# Minibinder design against a DUF4440 domain-containing protein

The target is a DUF4440 domain-containing protein from Bacteroidota.

Target sequence: MRKIVGLLIIASQLLLGNGVNAQSKNNGIEQAVLQLREALLSGNEAKLRAISSSHLSYGHSNGLMENQDAFVATLISGKSVFVTMDLTDQTIDQVDNTAIVRHTLYAKTNNDGVLGEVKLKVLLIFQKDKGSWKLLARQAVKIPI

Starting binder sequence: QTLEERQDEAEREAERLLRLMDELFDQANMYIPLETQAKLAGDEKKRKEAKEQLELVKAKAAVAHGQFLVAVAASQ

Predicted starting complex, target first:
């Protein structure tokens, strides 16, 4: 009886640990995407730095590339504003500490008084760093509204 | 010219202005980060050039928007 009980406890702990890890990974990436969305909408420096890697490669739909400092500086300037942002058709593929996220982004924008709308197909690469997911790379492609 | 013909011309003008405003949006979206990157790099010449282009884009966008509203009204 003692050996059978010990085996059941070990097996139960392994099953619970696996279930929690899988759920935590999925919830963690979904929350990281929402955190990125909030950082982009707010244009807040602390939020933008908290969700992004110091190795960030941020690609705009026009081919411009920004590192973390340039990405933050553009958004805190007040000249590049997401007024609204709707994310649809999201997929997540996680391999260890790397997550590949794809979604469609529809936004209304205010670029220094030039109002616009944009629809983008977006690729996001998140990397887990010290227990939290950070945006490592982003690329967008403009598509018709 | 008939009323229908004037409305059709206004409709084509509104469509042209939509395309122009989208092009101006793309230009603004280019010059804003270019100005920022030039500022970070300490390149004052590039920063001023990008800012001047952004101001031109903003002026053109304001005119195009006003013309678009007129064209939409005339196409009713």

All structures and binding effects described here are computed predictions rather than laboratory measurements.

## The first helix and the target's Lys79 and Leu64

Step 1 is Ile32Gln. The binder bearing this change is predicted to engage the target far less tightly than the reference, meaning the best design so far, which here is the starting one. Ile32, on the binder's first helix, rests against the target's Lys79 and Asn111. With glutamine there, the complex has no reliable pose, so there are no new contacts to read. A likely explanation is that this spot needs a nonpolar surface, which a flexible amide supplies poorly. Ile32 stays.

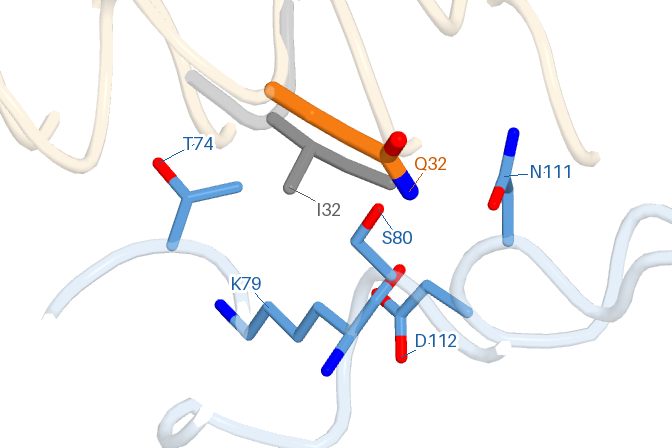
Ile32Gln laid onto the earlier design's pose near the target's Lys79 and Asn111, with the old side chain gray, the new one orange and target residues blue. These views use one predicted model apiece and draw its polar contacts as dashes; the text counts only contacts that most of the models share.

Step 2 is Pro33Met, and the predicted call is better. Proline at this first-helix position touches only the target's Leu64, while methionine also reaches His60 and Glu66. Elsewhere, the binder's Phe25 trades its contact with the target's Val118 for one with Asn111. The gain plausibly comes from covering more of this strand surface, and perhaps from restoring the backbone NH that proline cannot offer a helix. Met33 becomes part of the reference.

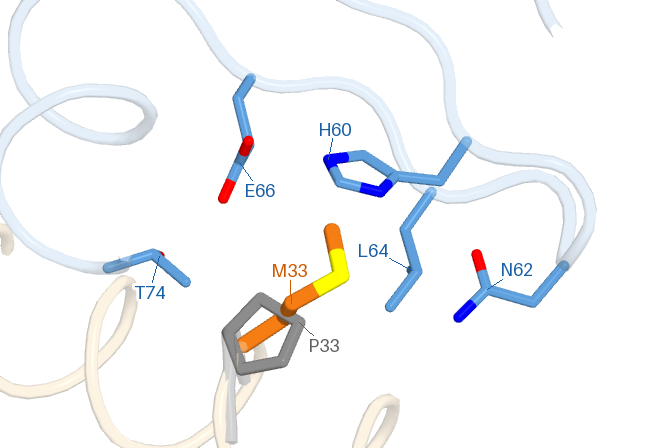
Pro33Met beside the target's His60, Leu64 and Glu66.

Step 3 is Glu15Leu. With it in place, the binder is expected to roughly match the reference. Position 15 lies earlier on the first helix, and neither glutamate nor leucine makes a lasting contact with the target. Swapping a charge for a hydrophobic group this far from the partner apparently matters little, and Glu15 is retained.

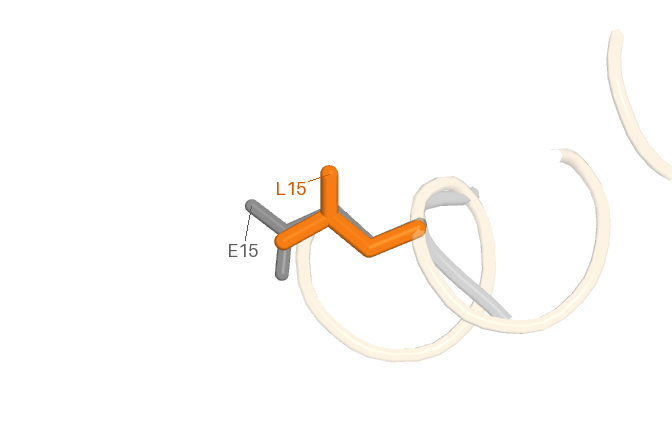
Glu15Leu, with no target residue close enough to be drawn.

Step 4 is Ile32Asn. As far as predicted binding goes, it is strongly detrimental. Asparagine still touches the target's Lys79 and even hydrogen bonds to its backbone, but the contact with the target's Asn111 is gone. The binder's Lys58 also picks up a hydrogen bond to the backbone of the target's Asp112.

This is a useful warning about judging a design by its hydrogen bonds. An amide must give up water to enter an interface, so a new bond may only repay that cost. Both amides fare badly here, which suggests that isoleucine's nonpolar fit is what matters. The change is dropped.

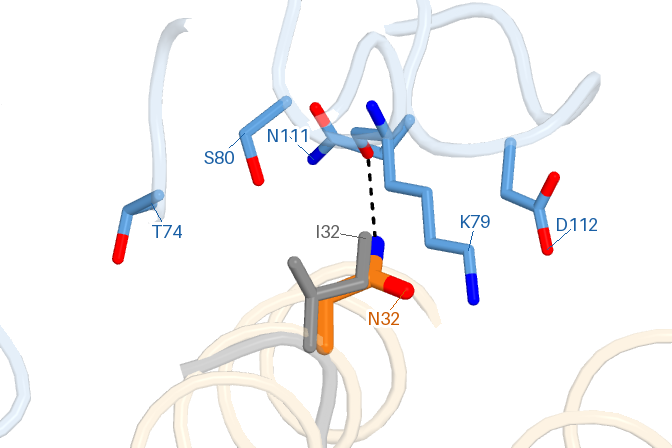
Ile32Asn near the target's Lys79, Asn111 and Asp112.

## The target's surface from Thr109 to Gly116

Step 5 is Phe25Met. Once it is made, the binder is predicted to grip the target more tightly than the reference does. The first-helix phenylalanine lies against the target's Thr109, Asn111 and Gly116. Methionine keeps the Gly116 contact and gives up Thr109, while its backbone hydrogen bonds to Asn111. The binder's Asn29 also gains a hydrogen bond to the target's Ser80. My reading is that a slimmer side chain lets the helix settle where polar groups can pair up. Met25 is carried forward alongside Met33.

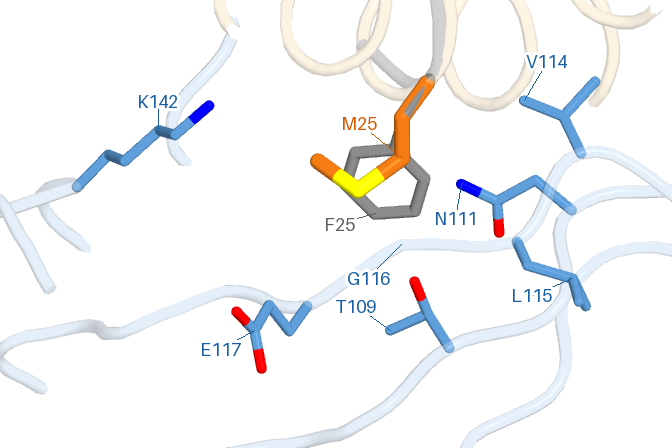
Phe25Met near the target's Thr109, Asn111 and Gly116.

Step 6 is Lys58Leu. The binder bearing it is predicted to engage the target far less tightly than the reference. Lys58 sits on the second helix, where it lies against the target's Asp112 and Val114 and forms a salt bridge with Asp112. The leucine variant cannot be placed on the target with any certainty. Lysine offers both a hydrocarbon stem and a positive tip, and leucine can imitate only the stem. Losing the charge probably hurts, especially with the binder's Glu55 also close to the target's Asp112. Lys58 stays.

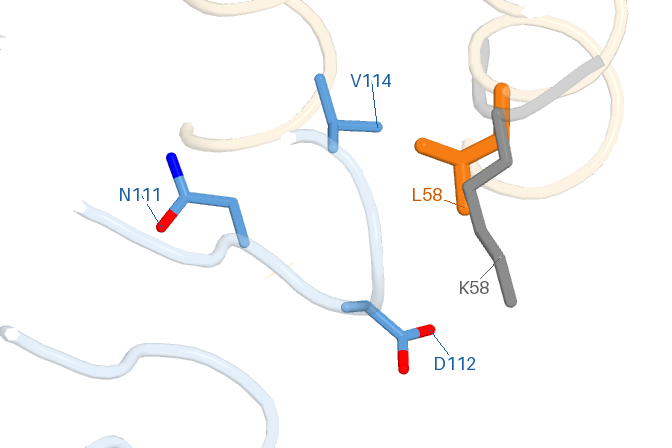
Lys58Leu laid onto the earlier design's pose, beside the target's Asn111, Asp112 and Val114.

## The middle of the first helix

Step 7 combines Asp26Trp, Asn29Asp and Ile32Trp, and the predicted call is far worse. In the reference, Asp26 forms a salt bridge with the target's Lys142, Asn29 hydrogen bonds to its Ser80, and Ile32 meets its Lys79 and Asn111. The variant yields no trustworthy binding arrangement. Removing a charge pair and adding bulky rings could each disrupt the fit, but the damage cannot be assigned to any one change. None is kept.

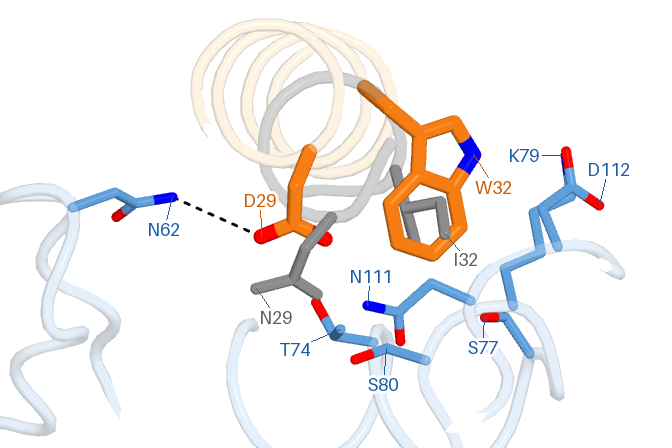
Ile32Trp and Asn29Asp, with the target's Asn62, Lys79, Ser80 and Asn111 among the residues drawn.

Step 8 is Asn29Glu. With this change in place, the binder is expected to perform about as well as the reference. The hydrogen bond to the target's Ser80 disappears, and glutamate only grazes the target's His60, Asn62 and Asn111. The backbone bond from the binder's Met25 to Asn111 goes too. Those bonds therefore seem dispensable, or their loss is offset in a way the contacts do not show, which is a reason not to credit them alone for step 5. The reference keeps Asn29.

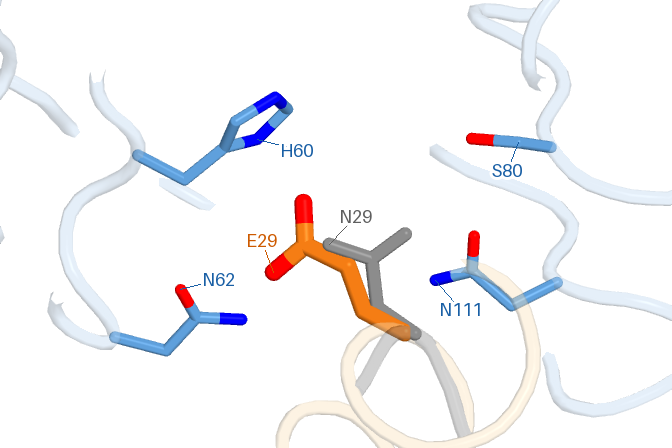
Asn29Glu near the target's His60, Asn62, Ser80 and Asn111.

Step 9 combines Met25Asn, Asn29Glu and Met33Ile. For predicted binding, the set is beneficial. Asn25 gives up methionine's contact with the target's Gly116 and hydrogen bonds to its Thr109 and Asn111. Glu29 again exchanges the bond to the target's Ser80 for glancing contacts. Ile33 covers the same target residues as methionine, namely His60, Leu64 and Glu66, and the binder's Asp26 now also nestles against the target's Lys142.

Since Asn29Glu alone is neutral, positions 25 and 33 are the likelier sources of the gain. A small amide suits polar neighbors, and a less flexible hydrophobe may lose less freedom on binding, but neither idea is tested in isolation. All three changes enter the reference.

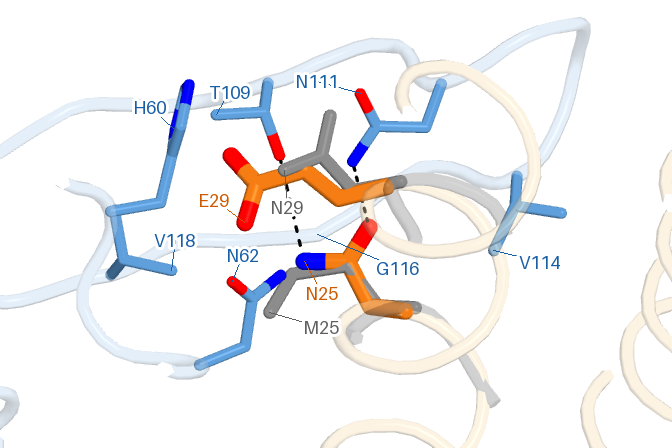
Met25Asn and Asn29Glu near the target's His60, Asn62, Thr109, Asn111 and Gly116.

Step 10 is Asn25Gln. Once it is made, the binder is expected to grip the target about as tightly as the reference does. The longer amide keeps the hydrogen bond to the target's Thr109 and loses the one to Asn111, but it touches Gly116 and bonds to the backbone of Glu117. This stretch of the target seems to offer alternative partners of similar value. Asn25 remains.

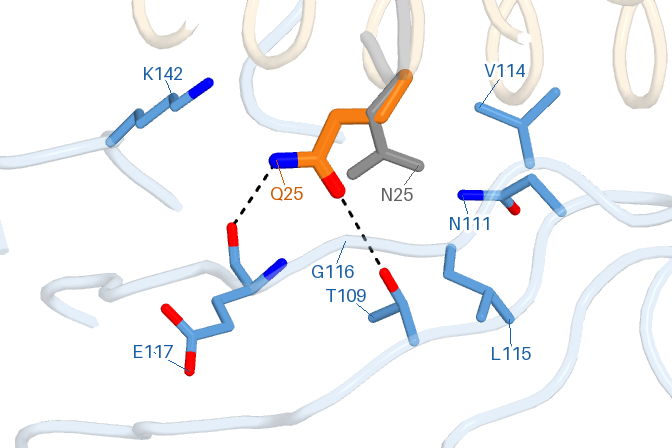
Asn25Gln beside the target's Thr109, Asn111, Gly116 and Glu117.

## The target's helix and the neighboring surfaces

Step 11 is Leu40Ile. The binder bearing it is predicted to engage the target about as tightly as the reference. Both side chains, near the end of the first helix, lean on Ala70 in the target's helix. They are equally large and nonpolar, and this small contact appears indifferent to where the chain branches. Leu40 is retained.

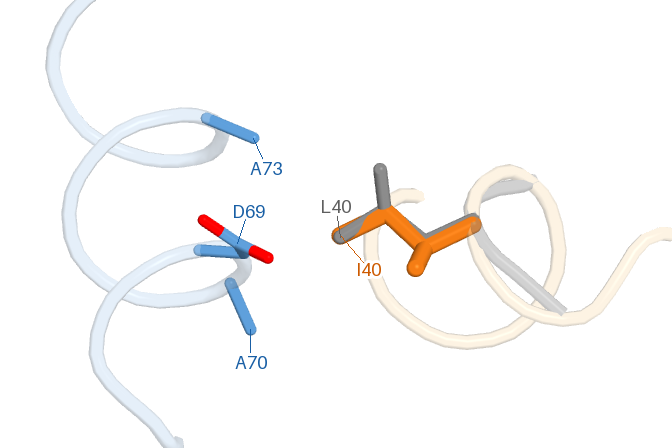
Leu40Ile beside the target's Asp69, Ala70 and Ala73.

Step 12 combines Glu29Asp, Leu40Ile and Leu54Val, and the predicted call is worse. Asp29 brushes the same target residues as glutamate, plus Ser80, and Ile40 still meets the target's Ala70. On the second helix, Leu54 only skims the target's Lys79 and Asp112, whereas valine sits against Asp112.

The contacts do not explain the decline. Leu40Ile is neutral alone, so suspicion falls on the other changes or on the combination. Aspartate and valine both favor helices less than the residues they replace, which may contribute. The reference is unchanged.

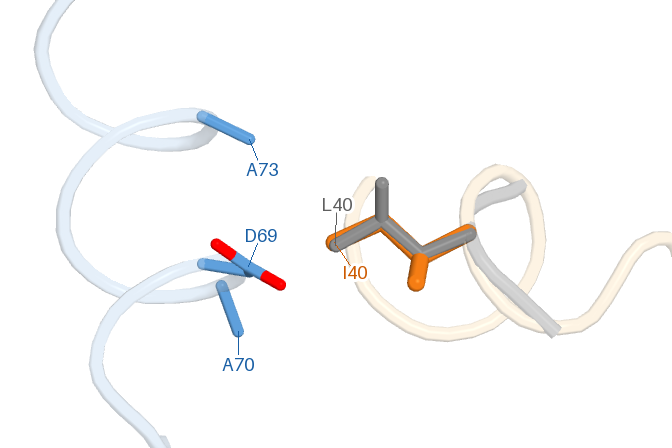
The Leu40Ile change within this variant, near the target's Asp69, Ala70 and Ala73.

Step 13 is Thr36Ser. With it in place, the binder is predicted to roughly match the reference. Thr36, on the first helix, contacts the target's Ala73 and Thr74. Serine lacks the methyl group and loses Ala73, but it stays against Thr74 and hydrogen bonds to both its side chain and its backbone. This looks like an even trade of nonpolar contact for polar pairing, and Thr36 stays.

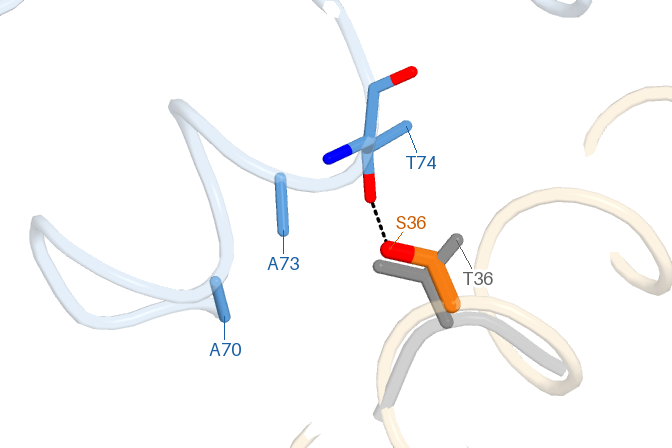
Thr36Ser beside the target's Ala70, Ala73 and Thr74.

Step 14 combines Ala28Tyr, Ile32Phe and Ala61Gly. In terms of predicted binding, the set is strongly detrimental. In the reference, Ala28 on the first helix and Ala61 on the second both touch the target's Val114. Tyr28 instead reaches the target's Lys79, Asn111 and Asp112, hydrogen bonding to the Lys79 backbone, while Gly61 has no persistent contact. Phe32 leaves the target's Asn111 and spreads over its Thr74, Ser77, Lys79 and Ser80.

Other interactions suffer too. The binder's Glu35 loses its salt bridge with the target's Lys79, Thr36 loses the target's Thr74, and Asp26 sits less closely against the target's Lys142. The rings may push the helix out of position, and glycine may weaken the second helix, though these effects cannot be separated. All three changes are discarded.

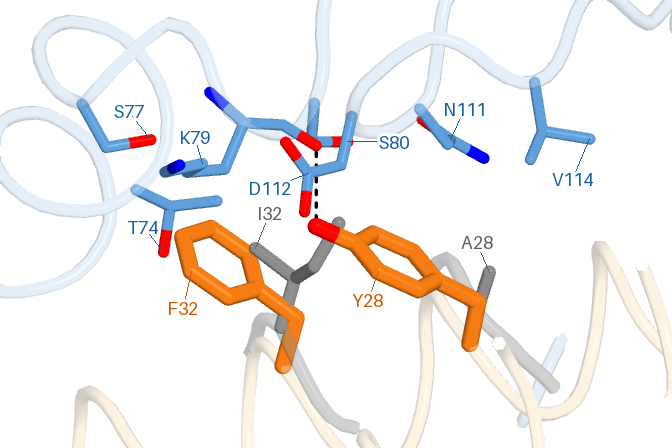
Ile32Phe and Ala28Tyr near the target's Thr74, Lys79, Asn111, Asp112 and Val114.

Step 15 combines Glu29Pro, Gln37Lys and Leu40Gln. Once they are made, the binder is expected to grip the target more loosely than the reference does. Pro29 makes firmer contact with the target's Asn111 than glutamate does. Lys37 preserves glutamine's hydrogen bond to the backbone of the target's Met65, and Gln40 still meets the target's Ala70. The binder's Asn25 and Ile32 gain contacts with the target's Gly116 and Ser80 respectively, while Thr36 loses the target's Thr74.

Little in these contacts accounts for the result. Proline could distort the helix, and glutamine is a less natural partner for alanine than leucine is, but neither is isolated here. The set is not adopted.

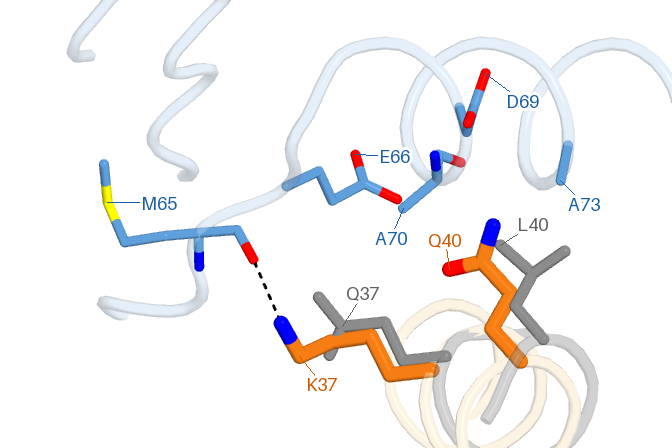
Leu40Gln and Gln37Lys near the target's Met65, Glu66, Ala70 and Ala73.

Step 16 is Leu34Met. The binder bearing it is predicted to engage the target about as tightly as the reference. Leu34 on the first helix touches the target's Leu64, which methionine only just reaches. That contact seems to be a minor one, perhaps because the binder's Ile33 also covers Leu64. Leu34 is retained.

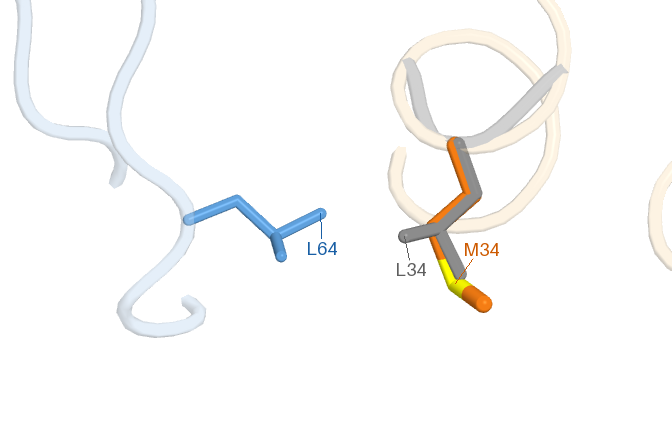
Leu34Met beside the target's Leu64.

## The resulting interface

The best design overall comes from step 9 and differs from the start by Phe25Asn, Asn29Glu and Pro33Ile. It is predicted to bind far better than the starting design, and its interface is modelled with confidence.

Final binder sequence: QTLEERQDEAEREAERLLRLMDELNDQAEMYIILETQAKLAGDEKKRKEAKEQLELVKAKAAVAHGQFLVAVAASQ

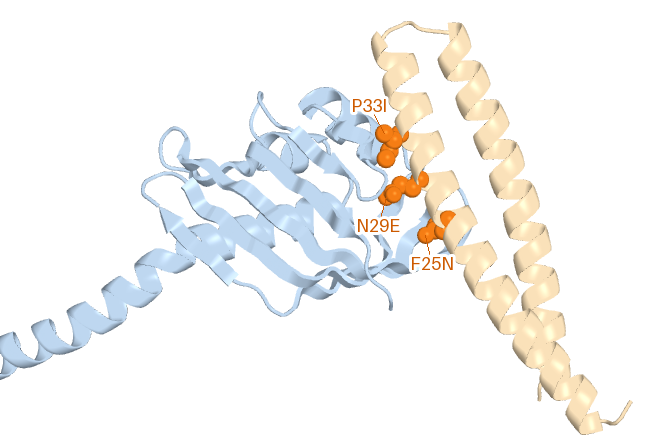
The whole final complex, with the target pale blue, the binder pale orange and the side chains that differ from the start shown as orange spheres.

The predictions favor a binder that keeps Ile32 against the target's Lys79 and Asn111, and Lys58 against its Asp112 and Val114. These are the positions where single changes cost the most. Position 33 does well with methionine or isoleucine covering the target's His60, Leu64 and Glu66. At position 25, methionine is favored over phenylalanine, and the best design uses asparagine to hydrogen bond with the target's Thr109 and Asn111, with glutamine serving about equally well.

The favored design also retains salt bridges from Asp22 and Asp26 to the target's Lys142 and from Glu35 to its Lys79, a hydrogen bond from Gln37 to the target's Met65 backbone, and alanines at 28 and 61 against the target's Val114. None of these is tested alone. There is room for asparagine or glutamate at 29, leucine or methionine at 34, threonine or serine at 36, and leucine or isoleucine at 40.

The predictions argue most directly against amides at 32 and against replacing Lys58 with leucine. With less certainty, since the changes come in groups, they also disfavor aromatic rings at 26, 28 and 32, aspartate or proline at 29, and glycine at 61.